# Fitting a nanobody to an acyl carrier protein

How do you hold on to a protein surface where oily and charged side chains sit side by side? Covering the nonpolar groups releases water, but burying a charge without a partner is costly. That is the problem posed by our target, a bacterial acyl carrier protein, and we approach it with a nanobody. Every structure and binding effect here is inferred by computation, and none is observed in an experiment.

The target: MDNIREEIRQYILSQFLPGERSANLQDDTPLLTSGIVDSLGMLRMIGFIEQRFVIEVDAHDATVDNFERIQDIAVFIESKRATRK

The starting nanobody: QVQLVESGGGLVQAGGSLRLSCVVSGSISGIYINGWYRQAPGKQRELVAAIMSRGLTLYVDSVKGRFTISKDNAKKTVYLQMNSLKPEDTADYFCNLMMLGEFAIDVWGQGTQVTVSS

Predicted structure:
Amino acid sequence: MDNIREEIRQYILSQFLPGERSANLQDDTPLLTSGIVDSLGMLRMIGFIEQRFVIEVDAHDATVDNFERIQDIAVFIESKRATRK
Amino acid sequence: QVQLVESGGGLVQAGGSLRLSCVVSGSISGIYINGWYRQAPGKQRELVAAIMSRGLTLYVDSVKGRFTISKDNAKKTVYLQMNSLKPEDTADYFCNLMMLGEFAIDVWGQGTQVTVSS
């Protein structure tokens, strides 16, 4: 089983929070509403997710509900993997 | 090497339209974001619109409903259709290509001037 949450955490730390301690980024830390990930950053993150986890993120998927927290992103990725056929 | 060449700028009256073109030459692999940015005199360069390789788009609030970013993969060209132009849209417009990988790599065009007169 992939460690989806840890891979997303490491991506966010390296791309949006350089020099930040990993303990300060929790699975429930707000990403979009906090400003940690801005709109262009969200597109960059979607690109990473599509490539790493081999899923497609459509325009209607790119919502605050799906991308606000690491835990939300992980649930979304699992949902897309479950419906991929 | 990837190169970007913009065209389509010019002088236009308020309420008018222009279409900017950005021809992309060279080899692109993987996932990328094409963007249009603008810089008015004395201001910082700001994002206007972006489009991912799969077609997801982003617009800043000030241009939503007026500007449309699109691409033609056969012509390797990215467009910015600008409708209902306002004097505050006056700026140098720059095409950008951001290639996504372990390190994000930006390529910029030389820019095309858009002047909107009242």
């Amino acid at each position: 089983m992939d460690n989806i949450r840890e891979e997303i955490r490491q991506y966010i730390l390296s791309q949006f929070l350089p020099g930040e301690r990993s303990a300060n980024l929790q699975d429930d830390t707000p990403l979009l509403t906090s400003g940690i990930v801005d709109s262009l950053g969200m597109l960059r993150m979607i690109g990473f997710i599509e490539q790493r986890f081999v899923i497609e993120v459509d325009a209607h998927d790119a919502t605050v509900d799906n991308f606000e927290r690491i835990q939300d992103i992980a649930v979304f990725i699992e949902s897309k993997r479950a419906t991929r056929k | 090497q990837v190169q970007l060449v913009e065209s389509g700028g010019g002088l236009v009256q308020a309420g008018g339209s222009l279409r900017l073109s950005c021809v992309v030459s060279g080899s692109i692999s993987g996932i990328y974001i094409n963007g249009w940015y603008r810089q008015a005199p004395g201001k910082q360069r700001e994002l206007v619109a972006a489009i991912m390789s799969r077609g997801l788009t982003l617009y800043v609030d000030s241009v939503k409903g007026r500007f449309t970013i699109s691409k033609d993969n056969a012509k390797k060209t990215v467009y910015l259709q600008m409708n209902s132009l306002k004097p505050e849209d006056t700026a140098d417009y720059f095409c950008n290509l951001m290639m996504l990988g372990e390190f994000a790599i930006d390529v910029w065009g030389q820019g095309t001037q858009v002047t909107v007169s009242s």

We number sequentially along each chain, without an antibody numbering scheme. The site centres on the target's helical stretch from Ser39 to Gln51 and extends to Glu56 through Ala59. At each step, a script makes substitutions in the binder, starting from the running best.

## Step 1: I31V/R54G

First comes I31V/R54G, and the predicted verdict is a loss. In CDR1, the binder's Ile31 rests against target Gly47 and Gln51. In CDR2, its Arg54 forms salt bridges with target Glu50, Glu56 and Asp58 and hydrogen-bonds to the Val57 backbone. The variant cannot be placed reliably, and we cannot apportion the blame. We keep the starting design.

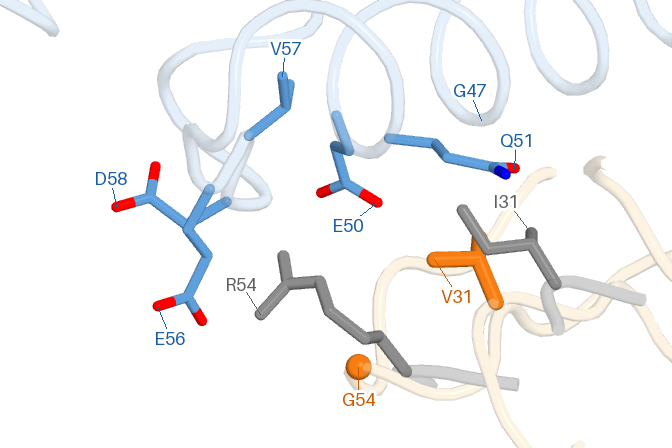
I31V/R54G near target Gly47, Glu50, Gln51, Glu56 and Asp58, with old side chains gray, new ones orange and target residues blue. Each close-up shows one of several predicted models, with close polar atoms joined by dashes; the text follows the consensus of the predictions, so the two can differ.

## Step 2: L100F

L100F likely makes the binder neither tighter nor looser. In CDR3, the leucine lies against target Arg44, whereas the phenylalanine lies over Gly47. Elsewhere, binder Tyr37 replaces Ile33 against target Leu40, and binder Leu56 leaves target Ile46. This looks like an even trade, and we pass it up.

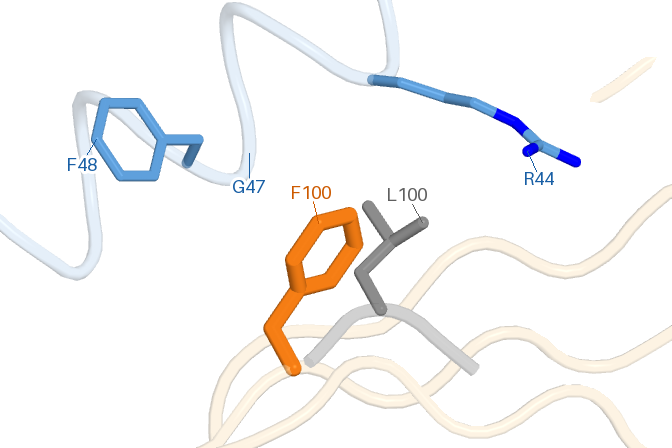
L100F beside target Arg44, Gly47 and Phe48.

## Step 3: M98E

Swapped into the running best, M98E greatly boosts predicted binding. The CDR3 methionine simply leans on target Arg44. Glutamate keeps that contact and adds a salt bridge, which plausibly explains the gain, even though binder Ile33 loses touch with target Leu40. We carry M98E forward.

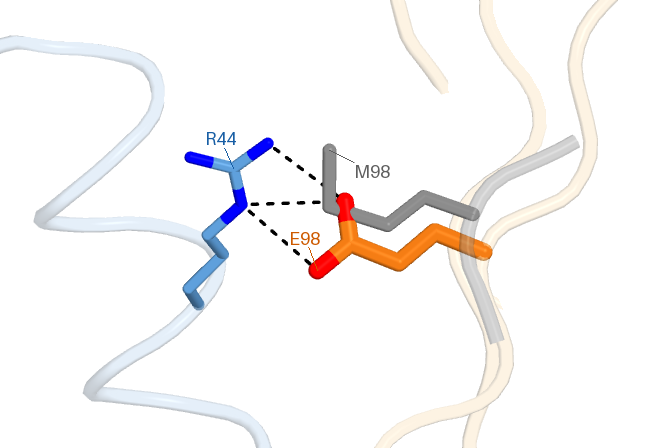
M98E beside target Arg44.

## Step 4: L56I/L100F

Carrying L56I/L100F, the binder is probably stronger than the running best. Binder position 56, in CDR2, gives up target Leu43, keeps Ile46 and Ala59, and adds Val57 and Asp58. Position 100, touching only target Gly47 as leucine, now spans Arg44, Gly47 and Phe48. Broader packing may be the reason, but neither substitution is tested alone in this background. Both stay.

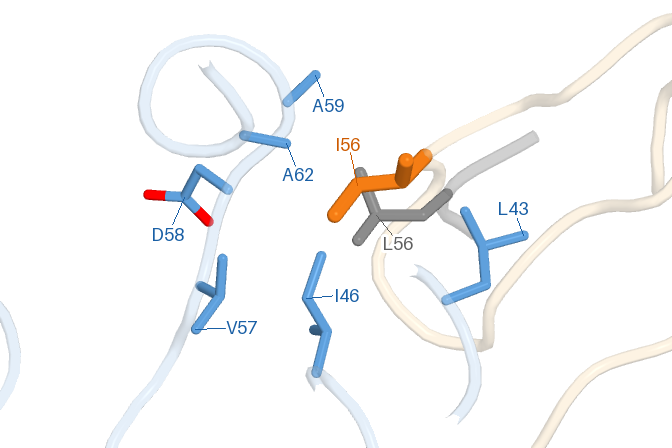
L56I among target Leu43, Ile46, Val57, Asp58 and Ala59.

## Step 5: M52V

The change is M52V, and the modelled hold becomes much looser. The binder's CDR2 methionine reaches target Leu43 and Ile46, while the shorter valine reaches only Leu43. New contacts elsewhere, including a hydrogen bond from the binder's Ile31 backbone to target Gln51, apparently do not compensate. Met52 stays.

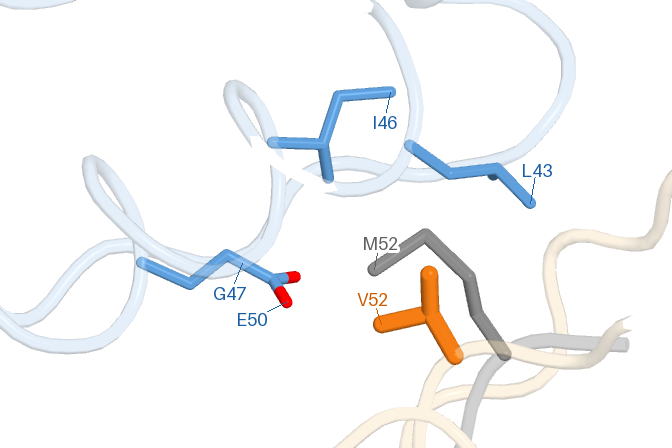
M52V near target Leu43 and Ile46.

## Step 6: I31V/E98M

Once I31V/E98M is introduced, the predicted interaction weakens sharply. Binder Val31 touches the same target residues as the isoleucine does: Gly47, Glu50 and Gln51. Met98 still meets target Arg44, but without a salt bridge. Given step 3, that lost charge pair is the likelier cause. We discard the variant.

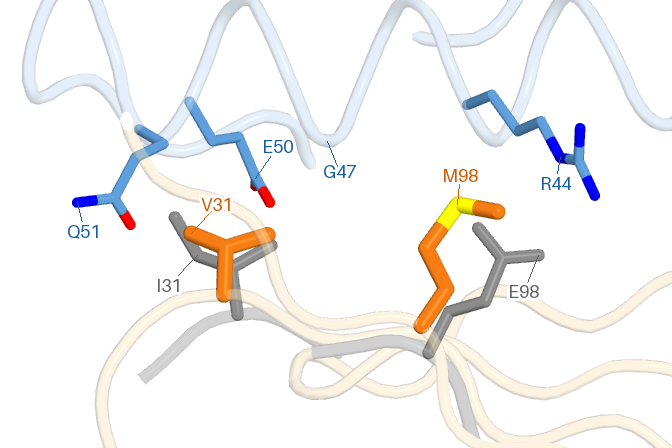
I31V/E98M with target Arg44, Gly47, Glu50 and Gln51.

## Step 7: N34I/R54G

For N34I/R54G, the computed verdict is a gain. Binder position 34, in CDR1, makes no lasting target contact before or after. Gly54 surrenders the arginine's salt bridges to target Glu50, Glu56 and Asp58. The contacts do not explain the improvement, and we cannot credit either substitution alone. This becomes the running best.

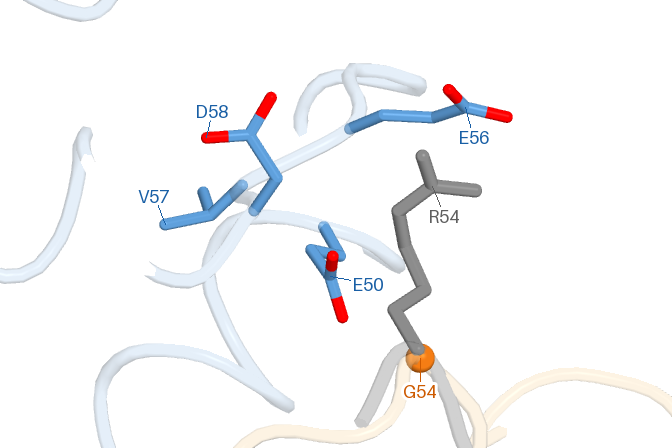
R54G near target Glu50, Glu56, Val57 and Asp58.

## Step 8: I31N

I31N likely makes the binder looser. Asparagine hydrogen-bonds to target Glu50 but abandons Gly47 and Gln51, and binder Phe100 slips off target Phe48. A glycine leaves the helix surface open for a nonpolar group to lie against, and the hydrogen bond seems a poor exchange for that. Ile31 stays.

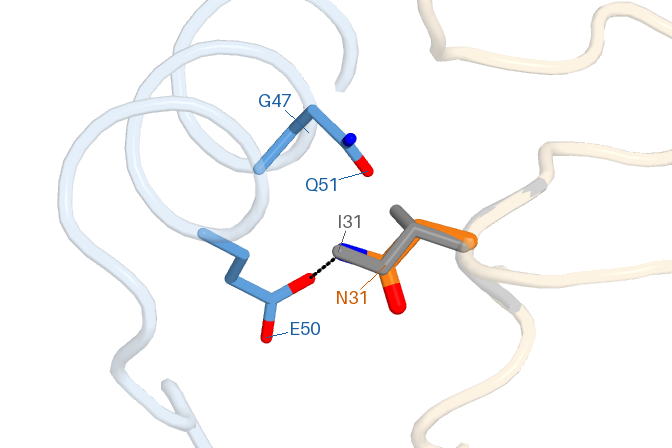
I31N beside target Gly47, Glu50 and Gln51.

## Step 9: I31V/M52T

Swapped in, I31V/M52T leaves predicted binding about where it is. Binder Val31 keeps target Gly47 and Glu50 but loses Gln51, while Thr52 keeps target Leu43 but loses Ile46. Notice that valine loses the same Ile46 contact in step 5, so that loss alone cannot explain both results. The background and the accompanying substitution differ too. The running best stands.

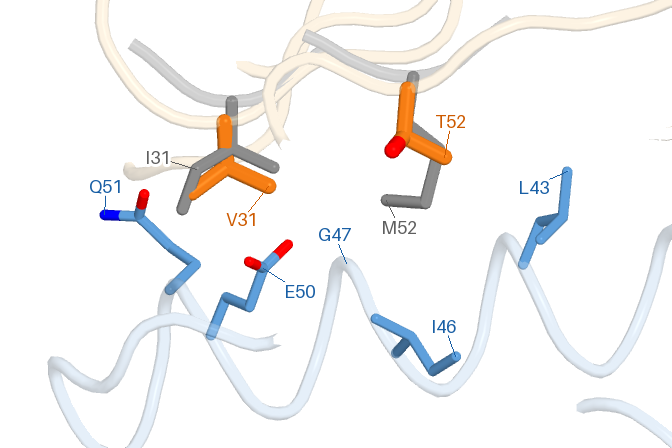
I31V/M52T with target Leu43, Ile46, Gly47, Glu50 and Gln51.

## Step 10: L58I

Carrying L58I, the binder probably binds much as before. Both isomers at this CDR2 position cover target Ser39, Leu40 and Leu43, suggesting that either branching pattern fits. Binder Ile56 picks up target Leu43 and Ala62, while Phe100 lets go of target Phe48. We keep Leu58.

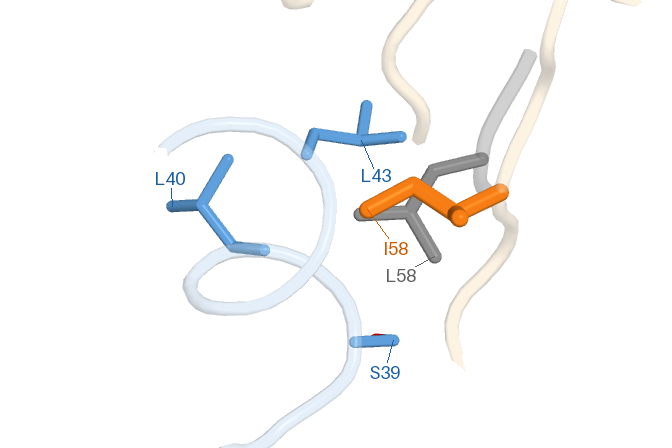
L58I against target Ser39, Leu40 and Leu43.

## Step 11: I31Y/L58G

Now the change is I31Y/L58G, and the predicted hold is far looser. No dependable binding arrangement emerges. Tyrosine may crowd the spot over target Gly47, and glycine removes the side chain covering target Ser39, Leu40 and Leu43. Either could be responsible, and we keep neither.

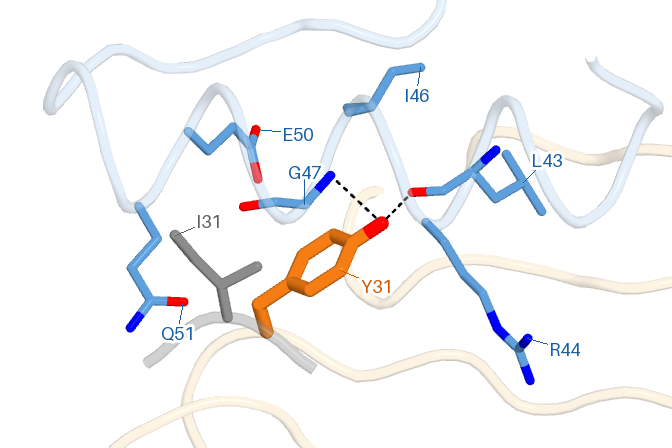
I31Y near target Gly47, Glu50 and Gln51.

## Step 12: A50W

Once A50W is introduced, the modelled interaction weakens greatly. The binder's Ala50, in CDR2, only grazes target Leu43. With tryptophan there, the model cannot settle on a placement, perhaps because the large ring has no room between the proteins. Ala50 stays.

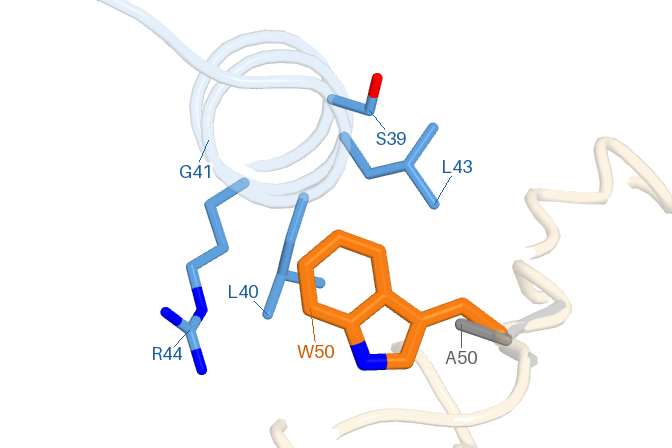
A50W, laid onto the earlier design's pose, near target Ser39, Leu40, Leu43 and Arg44.

## Step 13: L58I/F103E

For L58I/F103E, the predicted verdict is neutral. Binder Ile58 again preserves the contacts with target Ser39, Leu40 and Leu43, and Ile56 gains target Ala62. CDR3 position 103 has no persistent target contact as either residue, so the new charge appears to find no partner. We leave the running best alone.

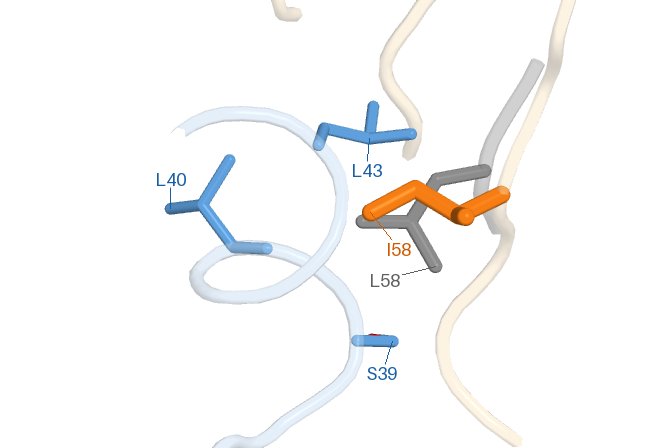
L58I beside target Ser39, Leu40 and Leu43.

## Step 14: I33T/G101L

I33T/G101L likely makes the binder much looser. In CDR1, binder Ile33 sits against target Leu43 and Arg44, and in CDR3, Gly101 just brushes target Gln51. The variant has no trustworthy placement. Threonine brings a hydroxyl to a nonpolar contact and leucine adds bulk, but we cannot separate their effects. Both are dropped.

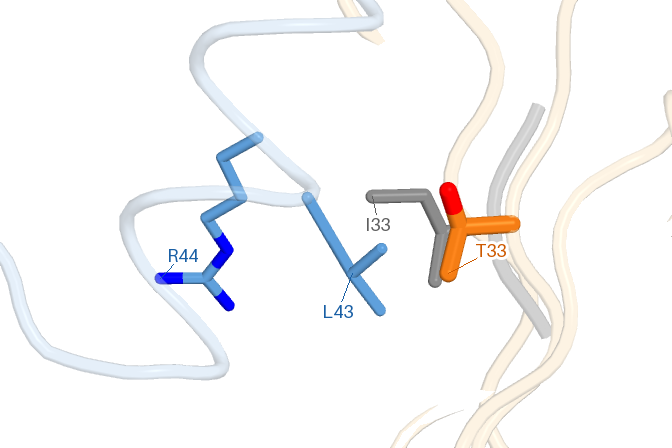
I33T near target Leu43 and Arg44.

## Step 15: I33V

Swapped in alone, I33V severely impairs predicted binding. With one carbon fewer, the binder's side chain loses target Arg44 and scarcely reaches Leu43. Valine is still nonpolar, so reach seems to matter here. Ile33 stays.

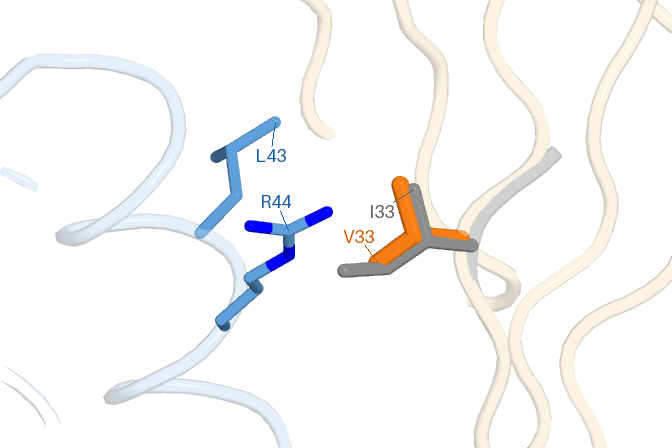
I33V beside target Leu43 and Arg44.

## Step 16: F100S

Carrying F100S, the binder is probably weaker. The phenylalanine ring covers target Arg44, Gly47 and Phe48, whereas serine manages only a glancing touch on Gln51. A small polar group presumably leaves that patch uncovered. We keep Phe100.

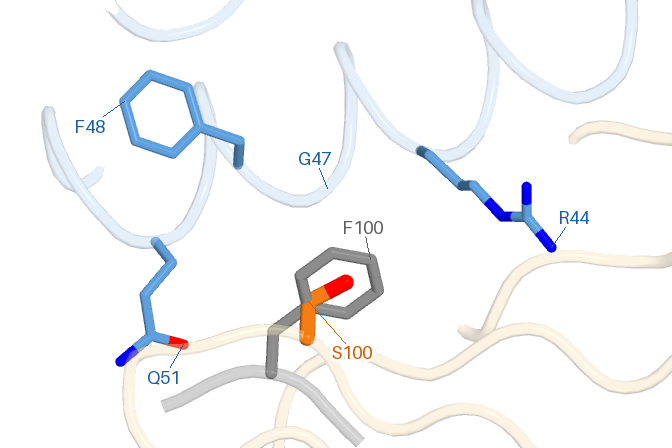
F100S with target Arg44, Gly47, Phe48 and Gln51.

## Step 17: I31H/L58Y

With the change I31H/L58Y, the computed hold is much looser. Binder His31 hydrogen-bonds to target Glu50 and still touches Gln51, but leaves Gly47. Tyr58 retains only target Ser39, losing Leu40 and Leu43, and Phe100 loses target Phe48. Both substitutions sacrifice packing, so both may contribute. Neither is kept.

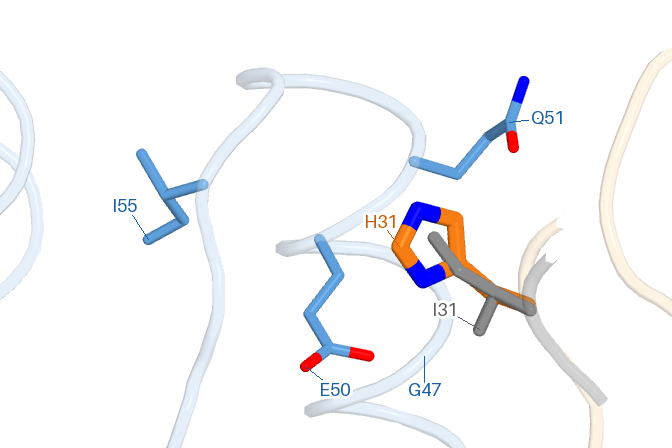
I31H near target Gly47, Glu50 and Gln51.

## Step 18: E98Q/G101L

Once E98Q/G101L is introduced, the predicted interaction weakens markedly. Binder Gln98 resembles glutamate in shape but is uncharged, so the salt bridge to target Arg44 becomes a hydrogen bond. Leu101 finds no stable target contact. The missing charge is a natural suspect, though G101L also features in the loss at step 14. The running best stands.

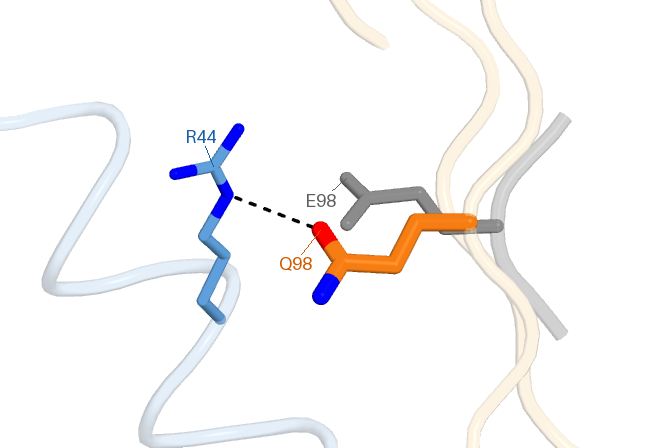
E98Q beside target Arg44.

## Step 19: E98Q/F100L

For E98Q/F100L, the modelled verdict is a large loss. Binder Gln98 again offers target Arg44 only a hydrogen bond. Leu100 keeps target Gly47 but loses Arg44 and Phe48, and the binder's framework Leu47 parts from target Leu40. Lost charge and lost packing could both matter, and we discard the pair.

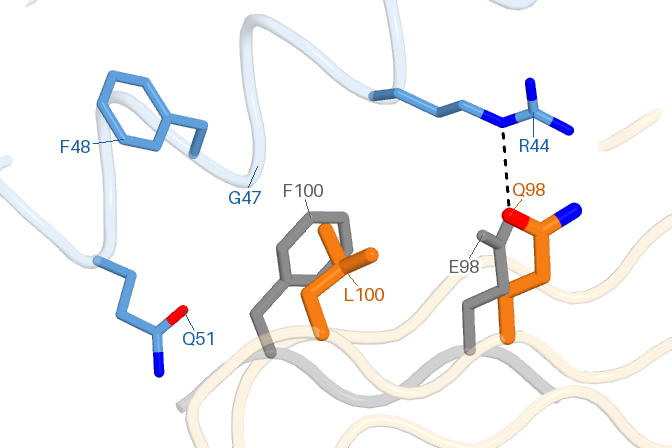
E98Q/F100L with target Arg44, Gly47, Phe48 and Gln51.

## What this target wants

The overall best is the design from step 7, carrying N34I/R54G/L56I/M98E/L100F. Its interface is modelled with confidence, and it is predicted to bind far better than the start.

Its sequence: QVQLVESGGGLVQAGGSLRLSCVVSGSISGIYIIGWYRQAPGKQRELVAAIMSGGITLYVDSVKGRFTISKDNAKKTVYLQMNSLKPEDTADYFCNLEMFGEFAIDVWGQGTQVTVSS

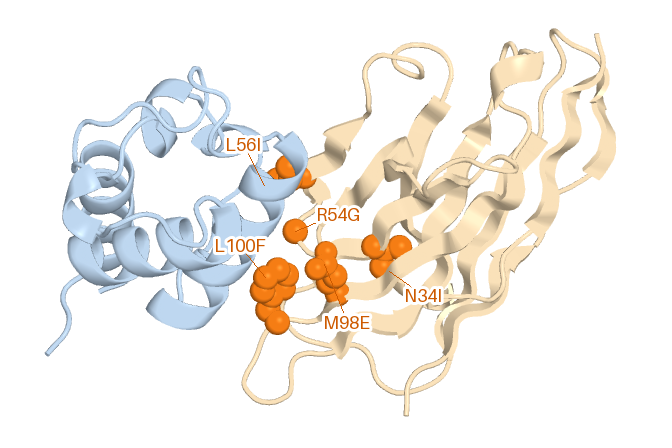
The whole final complex, with the target pale blue, the binder pale orange and side chains that differ from the start as orange spheres.

The predictions favor a largely nonpolar face with a well-placed negative charge. That charge is the binder's Glu98, paired with target Arg44, and every variant that removes it fares much worse.

Around it, they favor binder side chains that fit closely: Ile33 on target Leu43 and Arg44, leucine or isoleucine at 58 over target Ser39, Leu40 and Leu43, and an aliphatic residue at 31 over target Gly47. Phe100 covers target Arg44, Gly47 and Phe48, Ile56 spans target Ile46 and Val57 through Ala59, and framework Leu47 meets target Leu40. Met52, on target Leu43 and Ile46, is the safe choice, although threonine is tolerated alongside I31V. The salt bridges of binder Arg54 appear dispensable, at least with N34I.

In the binder, the predictions argue against valine at 33 or 52, tryptophan at 50, serine at 100, and trading the packing at 31 for a hydrogen bond. Above all, they favor keeping the charge opposite target Arg44 and the nonpolar cover on the helix around it.